The surface covered by this minibinder was a mostly helical, partly hydrophobic stretch of its target, an HTH marR-type domain-containing protein from Pseudomonadota. All structures and effects on binding here came from computation, not experiment.

Target: MTSLISEFSYFLRKLEEIEKHLKVHTLSPNEKKVVHTMVELKTKNNICNITDVVEVSGMSRSTVYKTIKKLTAKNVISLEQSPTDKRESLIKFS

Starting binder: NEMEMPQDIINALKELLRVYSLWRAEKDPKKRVEYRKAIKRIAGRTIRLINDYEREYGKIMSPALADLFRKAKEKLASIILGMNVGYVKSQ

The two are predicted to dock like this:
Amino acid sequence: MTSLISEFSYFLRKLEEIEKHLKVHTLSPNEKKVVHTMVELKTKNNICNITDVVEVSGMSRSTVYKTIKKLTAKNVISLEQSPTDKRESLIKFS
Amino acid sequence: NEMEMPQDIINALKELLRVYSLWRAEKDPKKRVEYRKAIKRIAGRTIRLINDYEREYGKIMSPALADLFRKAKEKLASIILGMNVGYVKSQ
Repeated sequence: MTSLISEFSYFLRKLEEIEKHLKVHTLSPNEKKVVHTMVELKTKNNICNITDVVEVSGMSRSTVYKTIKKLTAKNVISLEQSPTDKRESLIKFS
Repeated sequence: NEMEMPQDIINALKELLRVYSLWRAEKDPKKRVEYRKAIKRIAGRTIRLINDYEREYGKIMSPALADLFRKAKEKLASIILGMNVGYVKSQ
């Protein structure tokens, strides 16, 4: 699969150029991991709660909360109370 | 069987690059909004296509290819983030 690796390496460079242009390359690894996890969960379930982010990302709950706080301060995401479990929070793109 | 070439993923990445270039060049605010929505849609679909490919071929994928796919999904998610931040700031 050498030609596939070469082809995808090209696309990775192009995607990195886009990241830099959008100035999102300055997000921490934890912030990127949370955003990636959110995109995965929203694509599959249209719902993204904090517990699922913790489980899927492999990050500690406290690290996820700290990371969410930073993303919320940047107005990238927001939290809402879950309608099915009052102690759970749903994560939304702003 | 051998792994199939992921042409749908490659085509989605090509379309993303094309629409991104259109967005950068576009001056009409209404068209810029539509291109931004399209970029997010294509990036999300590309992540889903990669996940589907990994579900089917993950057992025989080399570690090098798996790493490239992981990085691609991370960058695609970052692009979706960047389109959302830009949208919020433009309000």

Each mutant was compared with the parent sequence, meaning the best design up to that point. Residues belong to the binder unless marked as the target's.

## Mutant 1: P6I, I10T

P6, in the N-terminal loop, rested on target L4, and I10, in helix 1, on target F11. The mutant tied with the parent sequence in silico and was set aside. I6 met target F8 instead, while T10 still reached F11, suggesting that a smaller side chain sufficed there.

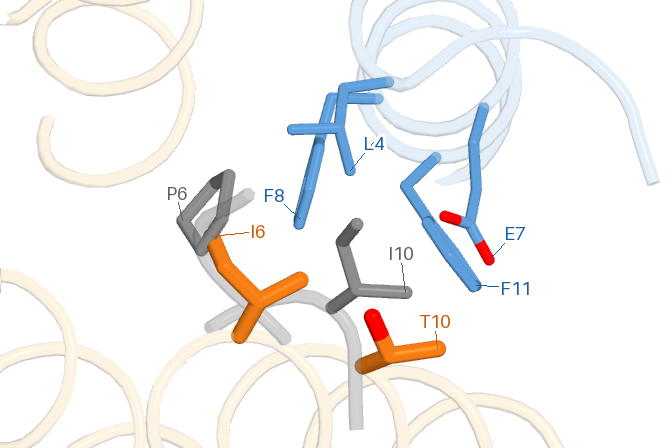
P6I and I10T beside target L4, F8 and F11, with old side chains gray, new ones orange and target residues blue. Each close-up shows one of several predicted models, with close polar atoms joined by dashes; some don't hold up in repeat predictions, and the text doesn't count them.

## Mutant 2: K14E, A64G

K14 in helix 1 lay against target F11, and A64 in helix 3 grazed target I5. Predicted binding was essentially unchanged, and neither change was kept. G64 made no lasting contact. E14 still touched F11, probably because that contact needed only the side chain's hydrocarbon stem.

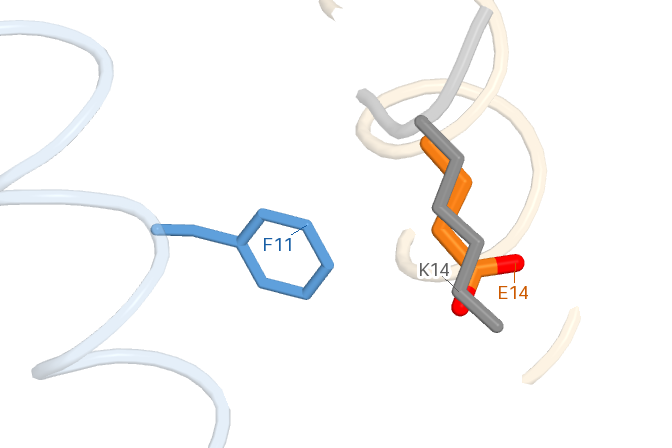
K14E next to target F11.

## Mutant 3: S78N, V85P

S78 in helix 3 hydrogen-bonded to target E19, while V85 in helix 4 brushed target V76. The modelled interaction got stronger, and this became the parent sequence. N78 bonded to both target E19 and H36, as a longer amide able to donate and accept can, and touched target V24. P85 only skimmed target S94 but may have stiffened the start of its helix.

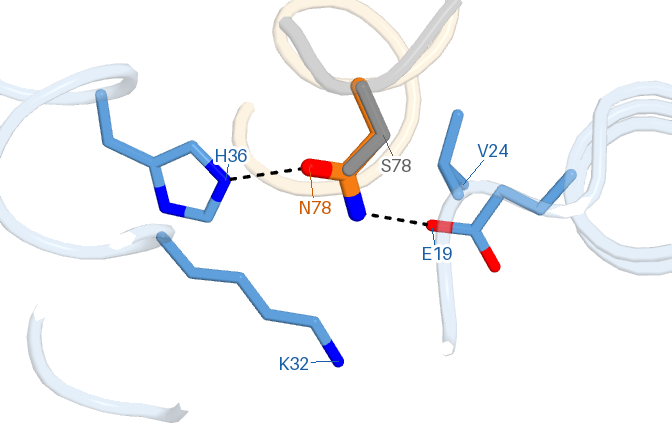
S78N among target E19, V24 and H36.

## Mutant 4: E2R, A72Q

E2, in the N-terminal loop, had no lasting target contact, and A72 in helix 3 hardly reached target L12 and L15. The pair made no real difference in silico and was dropped. R2 stayed free. Q72 bonded to the backbone of target F8 and lay on target F11 and L12, but L68 lost L12, possibly offsetting the gain.

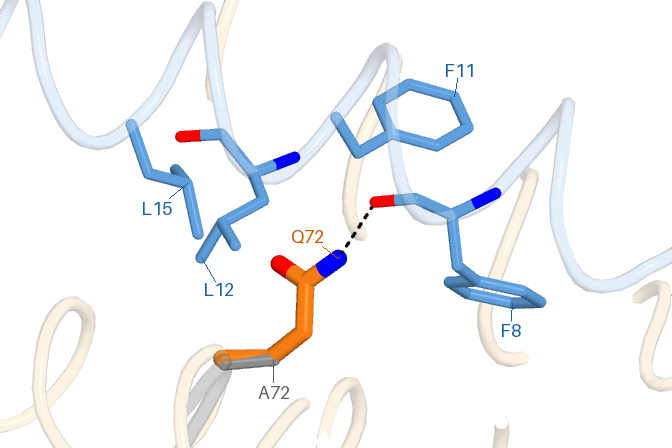
A72Q near target F8, F11 and L12.

## Mutant 5: L81F, Y87W

L81 in helix 3 sat against target V24, L27, V35 and V76. Y87 in helix 4 touched V24 and bonded to the target backbone from L22 to V24. This mutant was predicted to bind far better and became the parent sequence. F81 added target F93, while W87 kept the L22 bond and spread over target K23, V24, L27 and V76. Together, the larger rings probably filled this hydrophobic patch more completely.

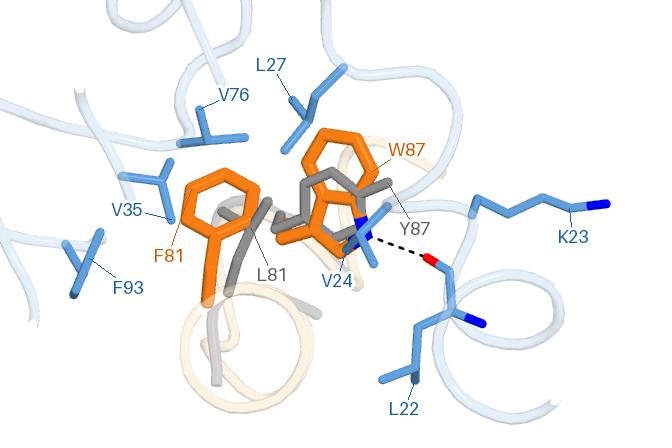
L81F and Y87W with target V24, L27, V35, V76 and F93.

## Mutant 6: L68M, W87G

L68 in helix 3 contacted target I5, F8 and L12, and W87 covered the patch around target V24. The modelled interaction got much weaker, so the parent sequence stayed. M68 kept its neighbors and added target S9, but G87 merely grazed target K74. Losing the indole ring was the likelier cause.

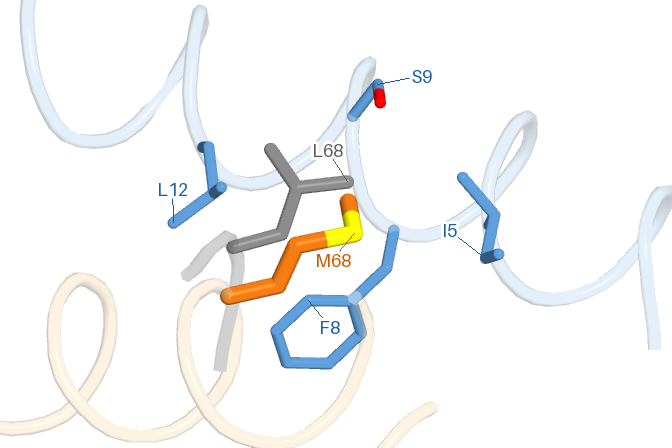
L68M beside target I5, F8, S9 and L12.

## Mutant 7: N84G, W87Y

N84, in the loop before helix 4, leaned on target F93, and W87 on target K23, V24, L27 and V76. The mutant underperformed heavily in silico and was discarded. G84 lost F93. Y87 gained backbone hydrogen bonds but no longer packed against K23 or L27, hinting that coverage mattered more than polar bonding here.

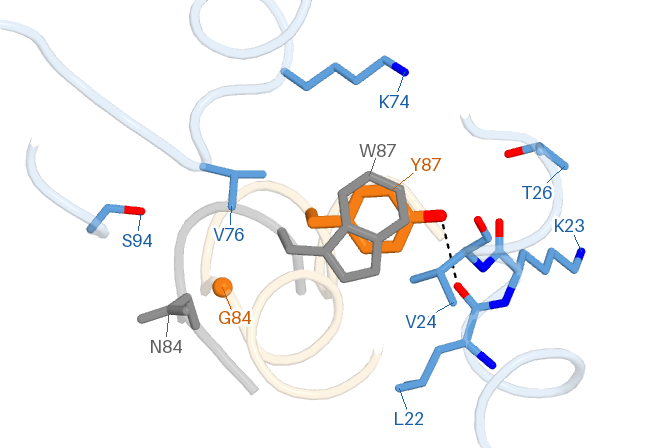
N84G and W87Y near target L22, K23, V24 and V76.

## Mutant 8: G82M, S90D

G82 in helix 3 lay just within reach of target L22 and V24, as did S90 in helix 4 of target K74 and V76. Predicted to bind worse, the mutant was not kept. D90 had no lasting contact. M82 pressed on target L22, V24 and L27, but N78 stopped packing against target E19 and I79 lost target L15, so methionine may have crowded the site.

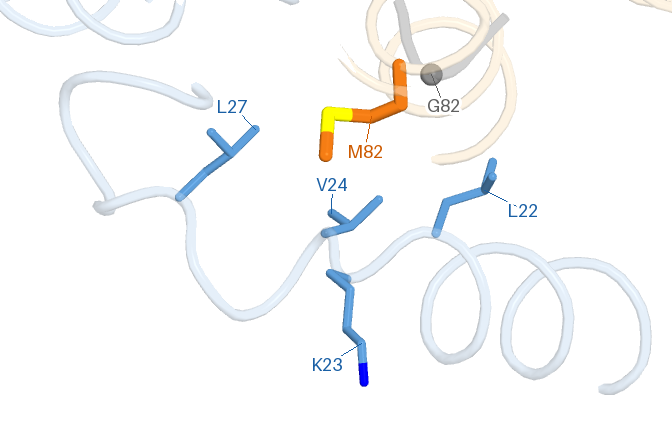
G82M against target L22, V24 and L27.

## Mutant 9: I10M, W87Y

I10 now touched target E7, F8 and F11, while W87 lay over the target's V24 patch. The modelled interaction weakened sharply, and the parent sequence stood. M10 preserved those contacts, whereas Y87 again stopped packing against target K23 and L27. The repeat suggested that tyrosine was too small a replacement.

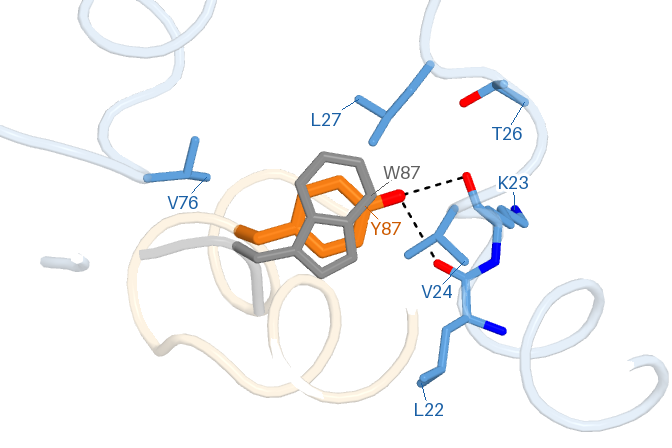
W87Y beside target K23, V24, L27 and V76.

## Mutant 10: F69L, P85Y

F69 in helix 3 rested on target F8, and P85 skimmed target S94. The mutant was predicted to bind much worse and was dropped. L69 retained F8. Y85 moved onto target L22, V24 and V76, while W87 lost V24 and its bond to L22, as though the two rings competed for one site.

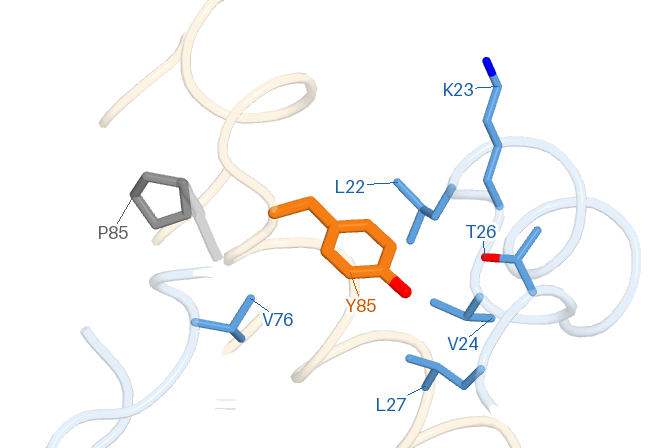
P85Y near target L22, V24 and V76, with the old binder laid onto the new pose.

## Mutant 11: I10E, R24K

I10 contacted target E7, F8 and F11, and R24 in helix 1 hydrogen-bonded to target H21. This pair underperformed in silico and was left behind. E10 put a negative charge beside target E7, and K24 touched H21 without bonding to it. Either repulsion or the missing bond could have been responsible.

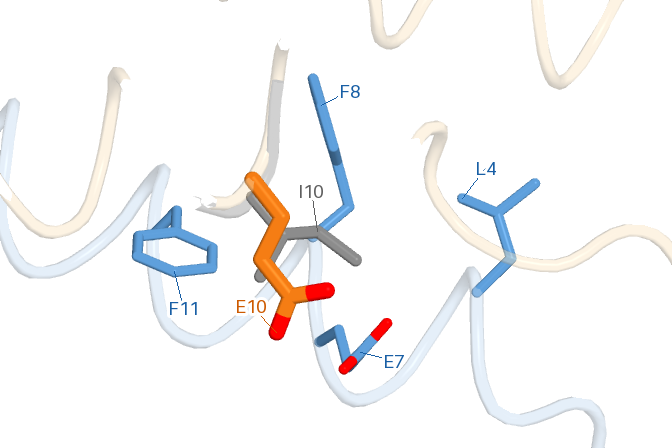
I10E near target E7, F8 and F11.

## Mutant 12: A72Q, G82A

A72 only brushed target L12 and L15, and G82 target L22 and V24. The mutant outperformed the parent sequence in silico and replaced it. Q72 made the same contacts as in mutant 4, and A82 settled on L22. Since A72Q had shown no benefit in that earlier pairing, the likelier contributor was alanine, which can fill a small gap and steady a helix.

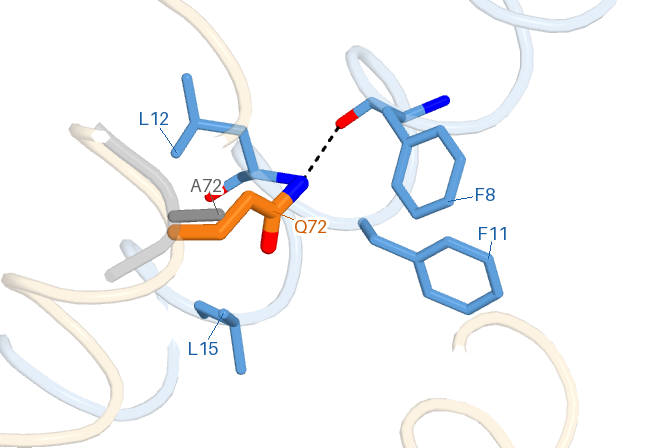
A72Q among target F8, F11, L12 and L15.

## Mutant 13: I79R, Q91S

I79 in helix 3 lay on target I18, while the C-terminal Q91 grazed target L22 and K23. Predicted binding was far worse, so neither change was kept. The complex could not be placed reliably, leaving the new contacts unknown. Forcing a long, charged arginine into a hydrophobic contact was one plausible cause.

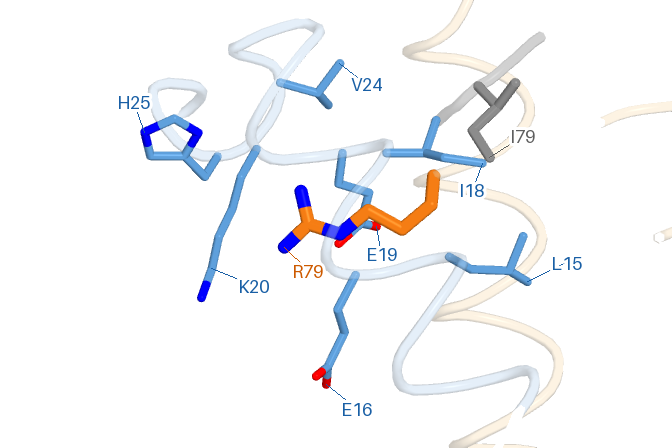
I79R near target L15, I18 and E19, with the mutant laid onto the earlier design's pose.

## Mutant 14: I10K, F81D

I10 sat against target E7, F8 and F11, and F81 against target L27, V35, V76 and F93. The modelled interaction became much weaker, and the parent sequence was retained. K10 formed a salt bridge with E7, but D81 held no lasting contact. Replacing an aromatic anchor with a carboxylate probably outweighed any gain.

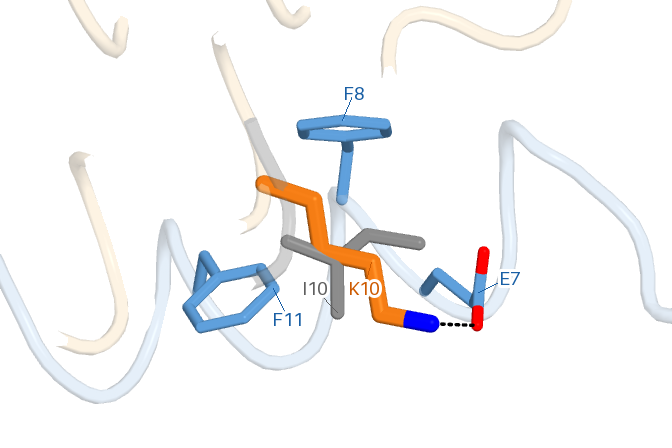
I10K beside target E7, F8 and F11.

## Mutant 15: I10Y, L13T

In helix 1, I10 and L13 shared target F8 and F11, with I10 also meeting target E7. The mutant performed about as well as the parent sequence in silico and was not adopted. Both new residues kept F11 and lost F8. Other binder residues still covered F8, which may explain the tolerance.

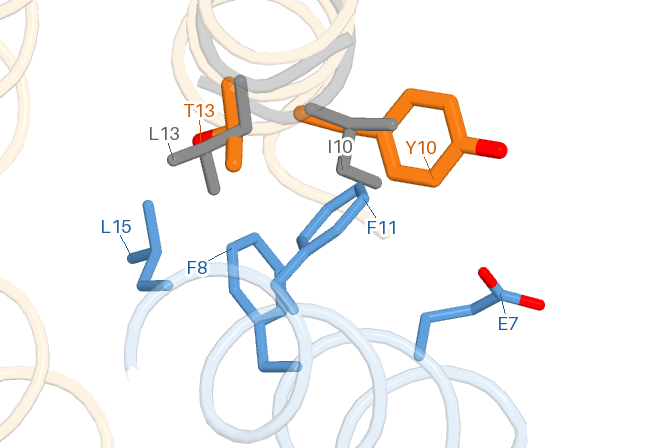
I10Y and L13T near target E7, F8 and F11.

## Mutant 16: Y20W, L65V

Y20 in helix 1 lay on target I18 and L22, and L65 in helix 3 on target I5. The modelled interaction held level, so the parent sequence remained. W20 added target H21 and V65 added target L4, but these contacts may have been too peripheral to matter.

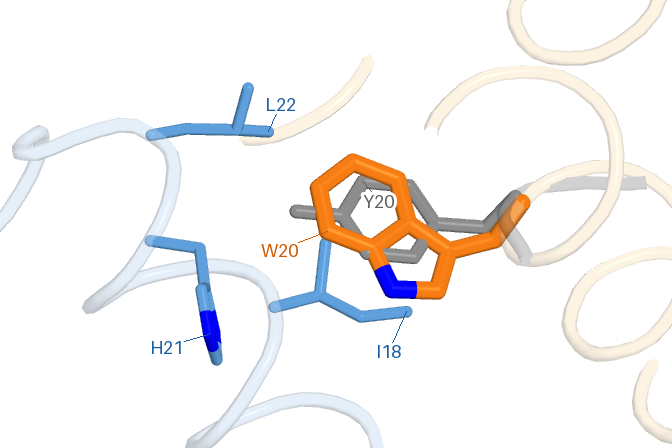
Y20W with target I18, H21 and L22.

## Mutant 17: M83L, G86A

M83 in helix 3 touched target L22, and G86 in helix 4 made a backbone-to-backbone hydrogen bond with target S94. Predicted to bind far worse, the mutant was discarded. L83 kept L22. A86 met target N75 and V76 but lost the bond, while N84 lost target F93 and W87 lost target V24. Even a methyl group may have displaced this closely fitted segment.

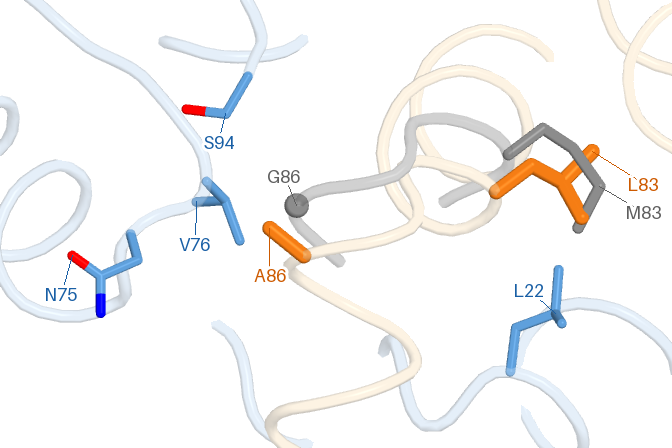
M83L and G86A near target L22, N75, V76 and S94.

## Mutant 18: N51A, A82G

N51 in helix 2 just reached target T43, and A82 rested on target L22. The mutant underperformed by a wide margin in silico and was dropped. A51 had no lasting contact, and G82 only grazed target L22 and V24. This fitted a preference for alanine at 82, although the small contact losses hardly explained so large a drop, and N51A may have contributed.

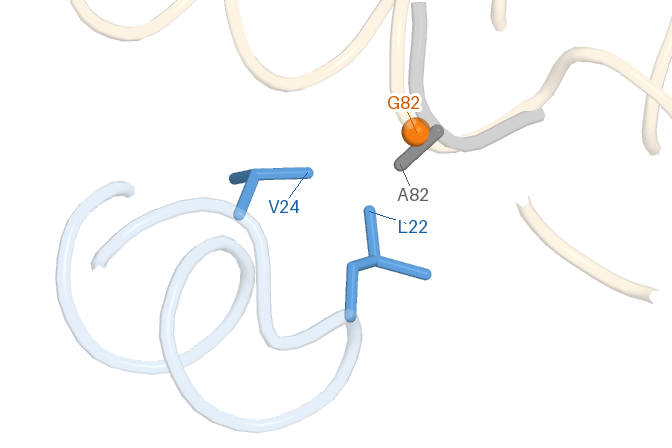
A82G beside target L22 and V24.

## The best design and its interface

Mutant 12 was the best overall, carrying A72Q, S78N, L81F, G82A, V85P and Y87W. It was predicted to bind far better than the starting binder, with a confidently modelled interface.

Final binder: NEMEMPQDIINALKELLRVYSLWRAEKDPKKRVEYRKAIKRIAGRTIRLINDYEREYGKIMSPALADLFRKQKEKLANIIFAMNPGWVKSQ

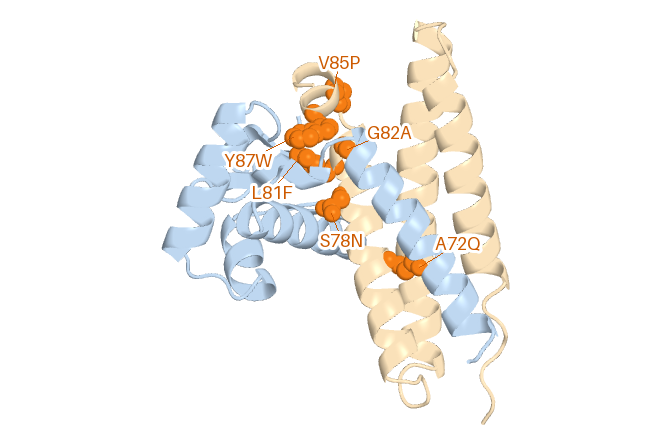
The final complex, with the target pale blue, the binder pale orange and side chains that differ from the start as orange spheres.

Because changes came in pairs, each positional preference was an inference. Above all, the predictions favored large aromatics, F81 and W87, on the hydrophobic patch formed by target V24, L27, V35, V76 and F93. Around them they favored a close fit: alanine at 82 against target L22, proline at 85, and glycine at 86 for the backbone bond to target S94. They also favored a hydrophobic residue at 79 against target I18, and an amide at 78 bridging target E19 and H36.

Helices 1 and 3 covered target F8, F11 and L12, where binder positions 10, 13 and 14 tolerated some variety and extra contacts brought no clear predicted gain. The changes to avoid, judging by the predictions, were charge at 79 or 81, a smaller residue at 87, bulk at 82 or 85, any side chain at 86, and possibly an acid at 10 facing target E7.